The target is an oxidoreductase family protein from Actinomycetes. Its site is a largely helical surface where aliphatic side chains lie among charged ones, and the binder is a 65-residue miniprotein. All structures and effects on binding described here are inferred by computation, not observed.

Target sequence: MAEPLLVDMAIHQFDLSRKLIGSEPVSVYCESYNPSWSWFDGNAAASAIFRFADSARFTFTGSWCAPGLETSWNSRWRASASGGTAVWDGDIPPVAELASGEALPAVVADDPEQIVGSLVEFVRAVRTGEPPQSEARSNLMSVVMVESAVRSAATGSRVQIADILEEARAEAISAETDDRILAVLRKG

Starting binder sequence: MAEVKRLPPDDDDDDAHAVYLFRRDGKELLVVISSGGIRLYDGDKVRDITYIEAIALFLRYLPAS

Backbone model:
Amino acid sequence: MAEPLLVDMAIHQFDLSRKLIGSEPVSVYCESYNPSWSWFDGNAAASAIFRFADSARFTFTGSWCAPGLETSWNSRWRASASGGTAVWDGDIPPVAELASGEALPAVVADDPEQIVGSLVEFVRAVRTGEPPQSEARSNLMSVVMVESAVRSAATGSRVQIADILEEARAEAISAETDDRILAVLRKG
Amino acid sequence: MAEVKRLPPDDDDDDAHAVYLFRRDGKELLVVISSGGIRLYDGDKVRDITYIEAIALFLRYLPAS
Repeated sequence: MAEPLLVDMAIHQFDLSRKLIGSEPVSVYCESYNPSWSWFDGNAAASAIFRFADSARFTFTGSWCAPGLETSWNSRWRASASGGTAVWDGDIPPVAELASGEALPAVVADDPEQIVGSLVEFVRAVRTGEPPQSEARSNLMSVVMVESAVRSAATGSRVQIADILEEARAEAISAETDDRILAVLRKG
Repeated sequence: MAEVKRLPPDDDDDDAHAVYLFRRDGKELLVVISSGGIRLYDGDKVRDITYIEAIALFLRYLPAS
């Protein structure tokens, strides 16, 4: 089954979700479908619920064929934690309200020219997680999240991230010839 | 001497979403994730790979410890 929306677009949102939450995904349930008015040959709409360590939840909803009220290319975001709530519609500076009731001023809107940079600064005010993981491991997890969501949509079941990683470890062992790398892979 | 690095997509390829360079012991592999799937470039050889195979490359080049 072709999953053009999950494969083509969702990886960006999945990558950002880890930066916002500051922890790792552990499982996902995803449904996908192709709306009756779609011109795509594969599923152009999907909804996914990721469970993260520390009880966080990330929900994703996307549709390429929604008529009207289009969101920004950067998506619309809402994040809540014990310290407060932040929202970002993708085009204007994010806004937040602290749990105290105090509104944070608009984030420095003219900082990085890229919208992701503005969102990262804003998330600092509401984040409760650990420092970000290394870039290389973060890239791995983005690919893992996409595969897990696609698998969940295909099977109709919640998929454990650990199961995807174990399947990939077995493939890595079968493909690797360096005994030092094999020793590390087999421990795990 | 293993390295995994994300590269910017080619300006000519609107379909490319992520490009990863894998380097170890003088060998380089390039993985391109796009709407059409995942392509692995190994020198002059090009082939399609699965997401599991791509994840396996990450694990081979970034062993956990």

In the starting model, the binder's helix lays Tyr51, Ile55, Phe58 and Leu59 against a patch that includes the target's Leu140, Val143, Val144 and Ala168. Around it, the binder's Arg24 and Arg60 form salt bridges with the target's Glu176, and its His17 hydrogen-bonds to the target's Asp8. Each design is made from the current lead, initially this starting binder, and its substitutions are carried forward only if it improves on that lead.

The first design combines p.Arg6Glu, p.Ile55Leu and p.Arg60Gly, and is predicted to be severely damaging. No reliable binding arrangement emerges, so the new contacts cannot be read. Arg6, on the first strand, only grazed the target, but Ile55 sat amid the hydrophobic patch and Arg60 paired with the target's Glu176. Disturbing either helix position could be costly, though the effects cannot be separated.

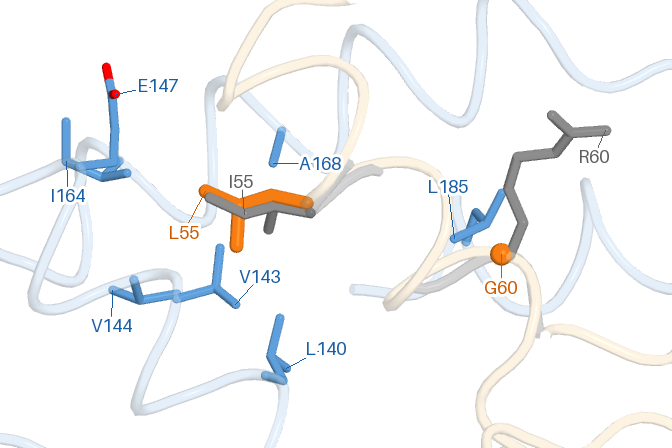
Binder substitutions p.Ile55Leu and p.Arg60Gly near the target's Leu140, Val143, Val144 and Ala168, with old side chains gray, new ones orange and target residues blue. Throughout, dashed lines are the polar contacts of just the one model drawn; the description keeps to bonds found in a majority of the models.

The substitution p.Pro63Ala is predicted to be beneficial. Proline, near the end of the binder's helix, made no lasting contact, whereas alanine rests against the target's Val184 and Leu185. The binder's Ala64 and Ile33 also reach the target's Ile181 and Val143, respectively, and its Asp25 no longer lies near the like-charged target Asp178. Alanine restores the backbone hydrogen-bond donor that proline lacks, which probably helps the helix end settle against these aliphatic residues. This design becomes the current lead.

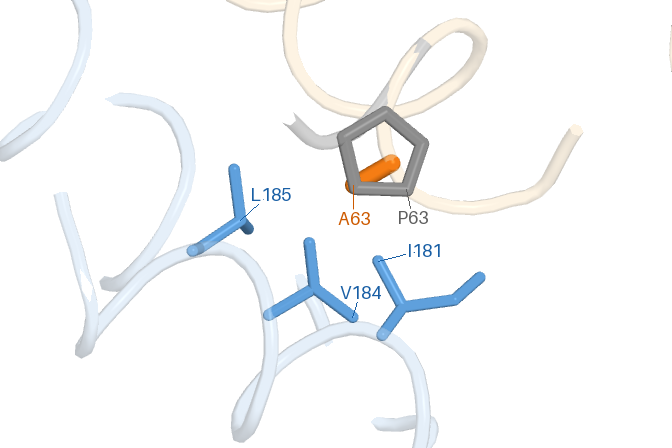
The p.Pro63Ala substitution with the target's Ile181, Val184 and Leu185.

On the second strand, p.His17Asn is predicted to be neutral. Asparagine keeps histidine's contact with the target's Asp8 and adds hydrogen bonds to that residue and to the backbone there and at Val7. At this peripheral position, the new bonds may merely replace bonds to water.

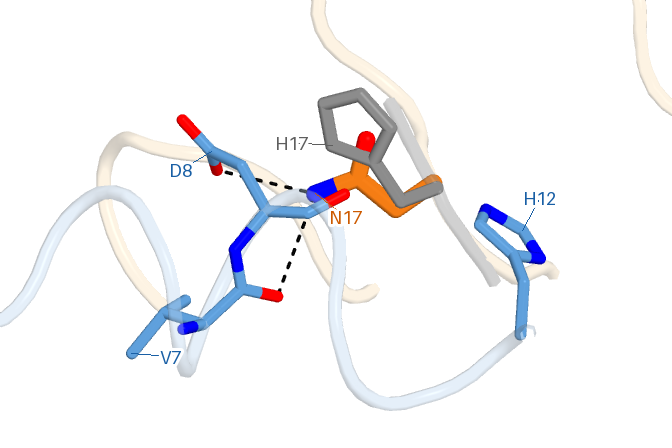
The p.His17Asn substitution with the target's Val7, Asp8 and His12.

With p.Ala56Leu comes a large predicted loss. Alanine on the binder's helix lay against the target's Glu171 and Ala172, and leucine additionally reaches Ala168. However, the binder's Ile52 leaves the target's Glu167 and Ala168 and meets Glu147. The helices apparently approach too closely here for a bulky side chain, which gains a contact by displacing a neighbour.

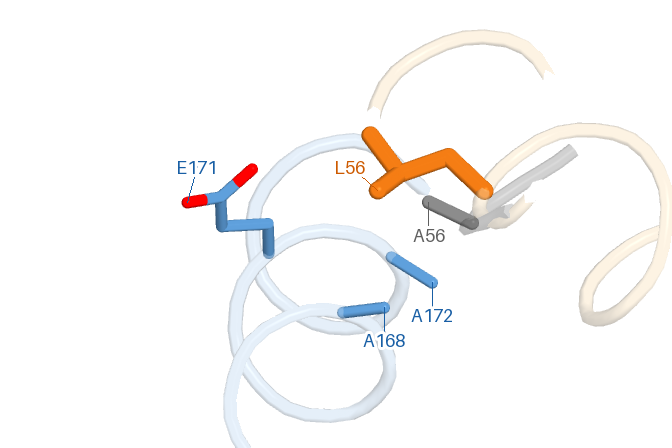
The p.Ala56Leu substitution with the target's Ala168, Glu171 and Ala172.

One helical turn along, p.Leu59Asn is predicted to be harmful. Leucine fitted against the target's Ala168 and Arg169, while asparagine only brushes these and the nearby Leu140, Leu165 and Leu185. The binder's Ile52 and Ile55 also lose some packing. A shorter, polar side chain probably fills this greasy recess poorly and is costly to strip of water.

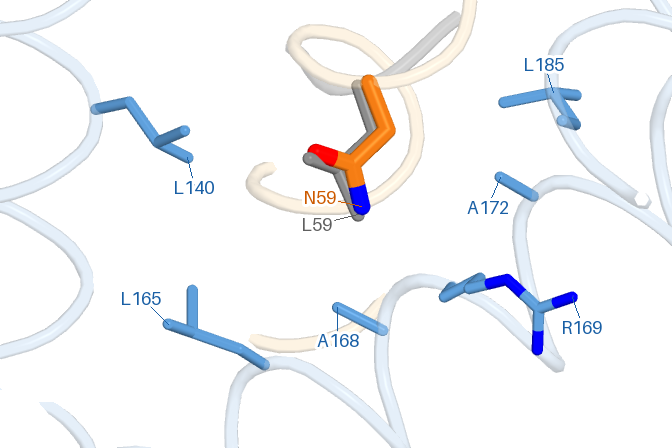
The p.Leu59Asn substitution among the target's Leu140, Leu165, Ala168, Arg169 and Leu185.

Together, p.Arg24Ser, p.Tyr51Trp and p.Ala56Met are predicted to be strongly deleterious. Serine on the second strand gives up arginine's contact with the target's Ile181, while tryptophan keeps the same partners as tyrosine. Methionine extends to the target's Ala168, and the binder's Ile52 is again dislodged from it. The resemblance to p.Ala56Leu suggests crowding, although the other substitutions may contribute.

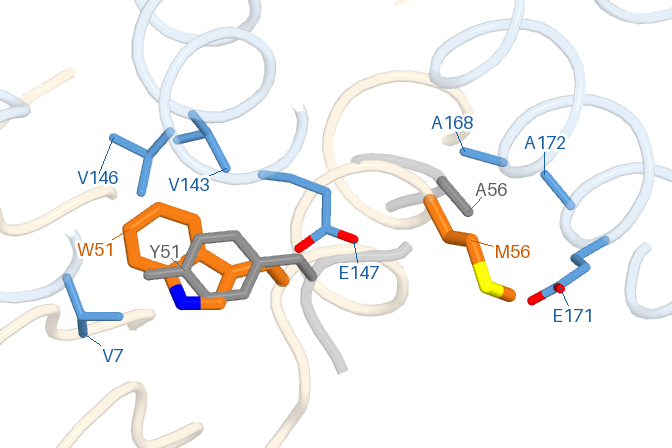
Substitutions p.Tyr51Trp and p.Ala56Met with the target's Val143, Glu147, Ala168 and Ala172.

The design carrying p.Ala63Trp gives a predicted loss. Tryptophan lies against the target's Arg137, abandoning alanine's contacts with Val184 and Leu185, and the binder's Tyr20 and Ile33 both lose the target's Val143. The indole ring seems too large for the space a methyl group occupied.

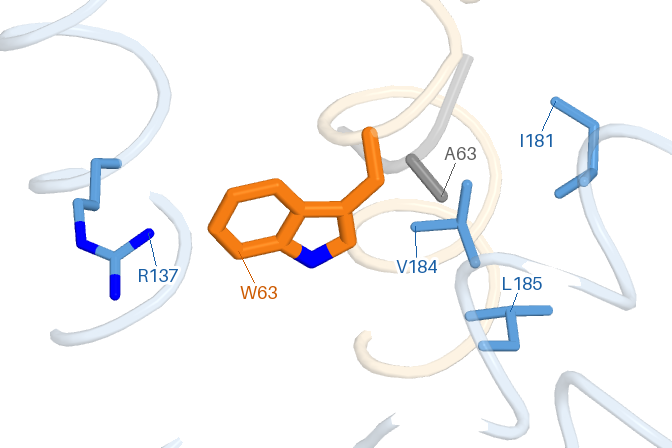
The p.Ala63Trp substitution with the target's Arg137, Val184 and Leu185.

The combination of p.His17Tyr, p.Ser35Met and p.Ala63Phe is predicted to be deleterious. Tyrosine retains histidine's contact with the target's Asp8, and methionine, in a binder loop, reaches beyond Asp8 to the target's Phe40 and Trp64. Phenylalanine keeps the target's Val184 but loses Leu185. This fits a preference for a small residue at binder position 63, without proving it responsible.

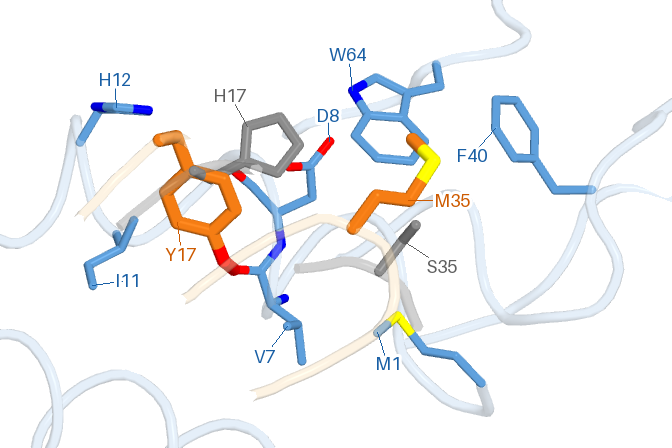
Substitutions p.His17Tyr and p.Ser35Met with the target's Asp8, Phe40 and Trp64.

Introducing p.Ser34Thr, p.Ala54Leu and p.Leu62Ile is predicted to be advantageous. Threonine on the third strand, like serine before it, scarcely meets the target, and isoleucine keeps leucine's contacts with the target's Ala136, Arg137 and Leu140. The clearest difference is on the helix at position 54, where alanine had no stable partner and leucine covers the target's Val143, which the binder's Ile33 releases. That hydrophobic contact is a plausible source of the gain, but no design isolates it. All three substitutions enter the current lead.

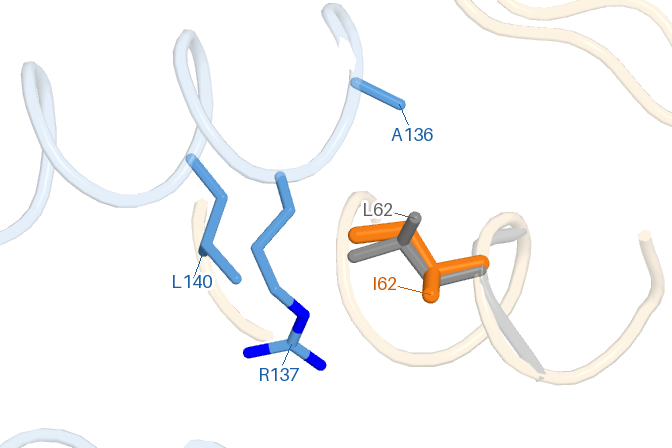
The p.Leu62Ile substitution with the target's Ala136, Arg137 and Leu140.

A design with p.Arg60Val, p.Ile62Thr and p.Ala64Met is predicted to be very harmful. Valine touches the target's Ile181 but forfeits arginine's salt bridge to Glu176 and its packing along Ala172 and Ala175. Threonine holds only Ala136 of isoleucine's partners, and methionine meets Ile181 as alanine did. Both charge pairing and hydrophobic cover diminish, and the two β-branched newcomers may also weaken the helix.

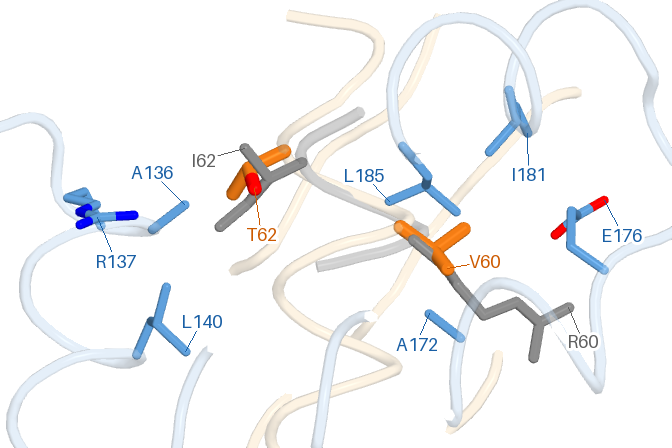
Substitutions p.Arg60Val and p.Ile62Thr with the target's Ala136, Leu140, Glu176 and Ile181.

On the first strand, p.Glu3Asp is predicted to be harmless, with no gain. Neither side chain engages the target consistently, and the charge is conserved.

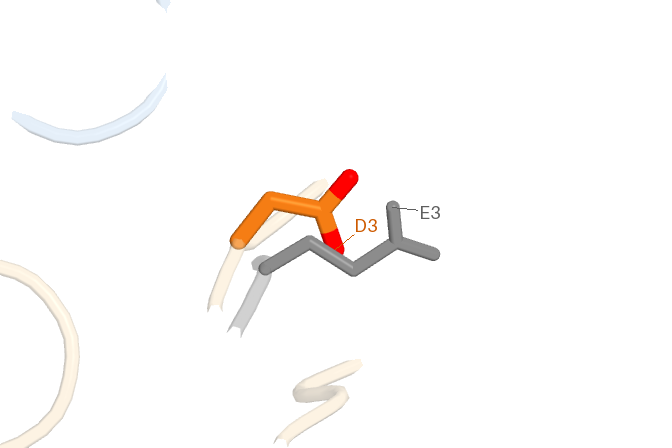
The p.Glu3Asp substitution, with no target residue near enough to draw.

Combining p.Ala56Phe, p.Arg60Thr and p.Ile62Leu produces a large predicted loss. Leucine preserves isoleucine's contacts, but threonine only skims the target's Glu176, where arginine formed a salt bridge. Phenylalanine extends to the target's Ala168, and the binder's Ile52 slips off the target's Glu171. Crowding and the missing charge pair are both credible causes.

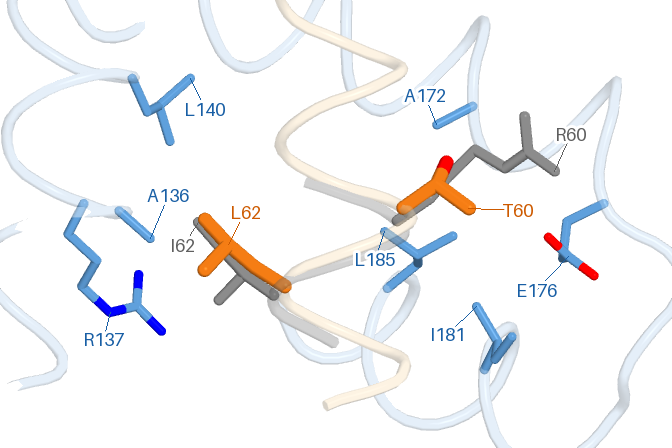
Substitutions p.Arg60Thr and p.Ile62Leu with the target's Arg137, Leu140, Ala172 and Glu176.

The substitution p.Lys5Arg is predicted to be tolerated, leaving the current lead in place. Lysine on the first strand had no regular partner, and arginine only grazes the target's Glu135, apparently too loosely for the opposite charges to matter.

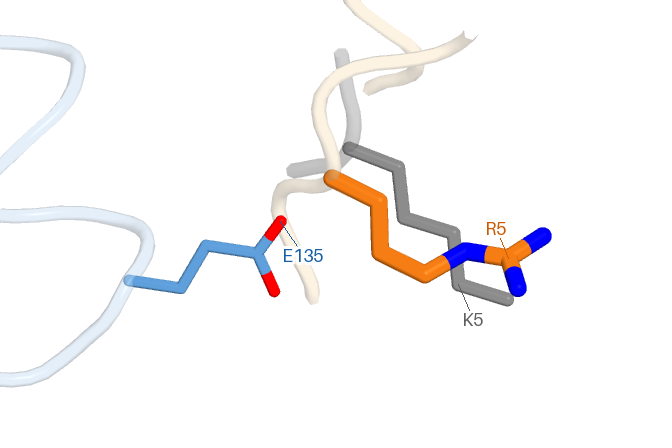
The p.Lys5Arg substitution with the target's Glu135.

The set p.Val4Leu, p.Arg24Val and p.Leu59Gln is predicted to be highly damaging. Leucine on the first strand firms up valine's faint contact with the target's Ala136, but position 24 loses both the salt bridge to Glu176 and the contact with Ile181. Glutamine keeps the partners of the binder's Leu59 and hydrogen-bonds to the target backbone at Leu165 and Arg169. These bonds may not repay the burial of an amide, though the lost arginine could matter as much.

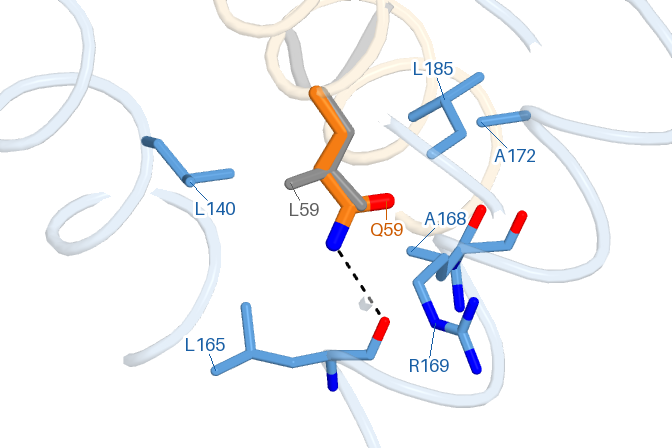
The p.Leu59Gln substitution with the target's Leu165, Ala168 and Arg169.

A design bearing p.His17Gly, p.Ile52Tyr and p.Leu59Phe is predicted to be strongly deleterious. Glycine gives up histidine's hydrogen bond to the target's Asp8, and tyrosine lacks isoleucine's contact with Glu171. Phenylalanine adds the target's Leu140 and Leu165 to leucine's partners, yet the wider contact does not rescue the design. The ring may overfill the recess, or glycine may destabilize its strand; the contacts cannot decide.

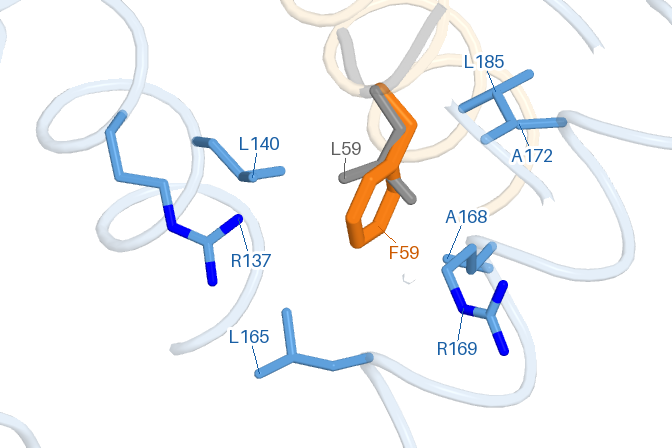
The p.Leu59Phe substitution with the target's Leu140, Leu165, Ala168 and Arg169.

For p.Tyr51Ser, p.Ala56Leu and p.Ile62Leu, the predicted loss is large. Serine hydrogen-bonds to the target's Glu147 but uncovers Val143 and Val146, which the tyrosine ring shielded. Leucine at position 62 lets go of the target's Arg137, and the binder's Arg24 loses its salt bridge. Leucine at position 56, again reaching the target's Ala168, was already predicted to be very harmful alone, so the cost of the others is uncertain.

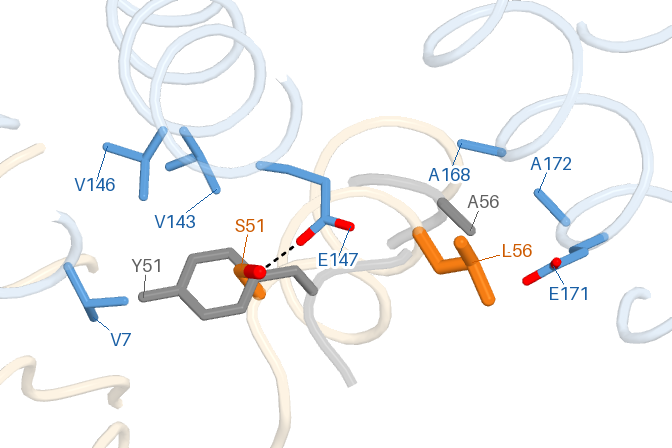
Substitutions p.Tyr51Ser and p.Ala56Leu with the target's Val143, Val146, Glu147 and Ala168.

Jointly, p.Tyr51Trp, p.Ile55Thr and p.Ala56Gly are predicted to be severely damaging. Tryptophan trades the target's Val146 for Val7, threonine loses isoleucine's hold on Val143 and Glu147, and glycine barely reaches Ala168 and Ala172. The binder shifts on the target, and its His17 separates from Asp8. A more polar centre and a more flexible helix could both contribute.

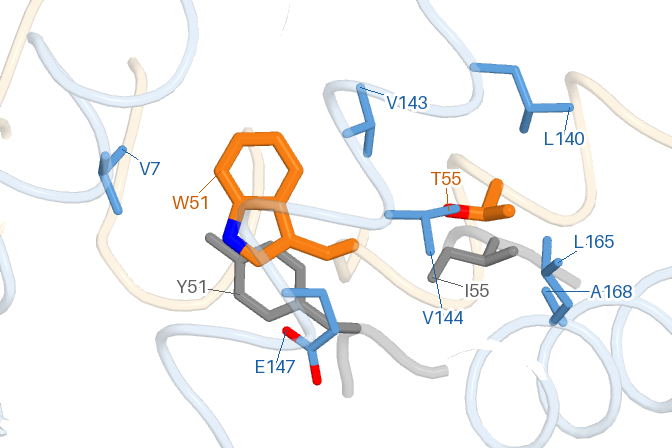
Substitutions p.Ile55Thr and p.Tyr51Trp with the target's Val7, Leu140, Val143, Val144 and Glu147.

The best design overall carries p.Ser34Thr, p.Ala54Leu, p.Leu62Ile and p.Pro63Ala. It represents a large predicted gain over the starting binder, and its interface is modelled with confidence.

Final binder sequence: MAEVKRLPPDDDDDDAHAVYLFRRDGKELLVVITSGGIRLYDGDKVRDITYIELIALFLRYIAAS

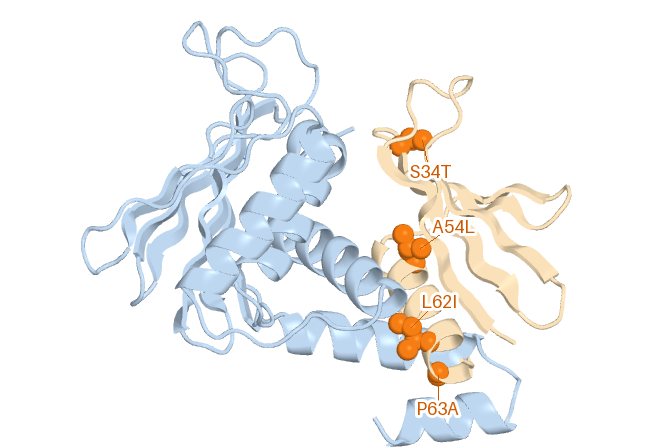
The final complex, with the target pale blue, the binder pale orange and side chains that differ from the start as orange spheres.

For this target, the predictions favor a binder helix with a closely fitted hydrophobic face. Tyr51, Leu54, Ile55, Phe58 and Ile62 cover the target helix that bears Leu140 and Val143, while Ile52 and Leu59 meet the one bearing Ala168. Alanine suits binder position 56, against the target's Ala172, and position 63, against its Val184 and Leu185. At the rim, the predictions favor keeping the binder's Arg24 and Arg60 near the target's Glu176, although neither was changed alone, and accept histidine or asparagine at position 17 opposite the target's Asp8. Conservative changes at binder positions 3 and 5 make little difference.

The clearest things to avoid are bulk at binder positions 56 and 63, proline at 63 and a short polar side chain at 59. Designs with small polar residues at 51, 55 or 62 also fare poorly, though always alongside other substitutions. Extra hydrogen bonds or wider contacts offer no assurance of a predicted gain when the close packing of the helix is disturbed.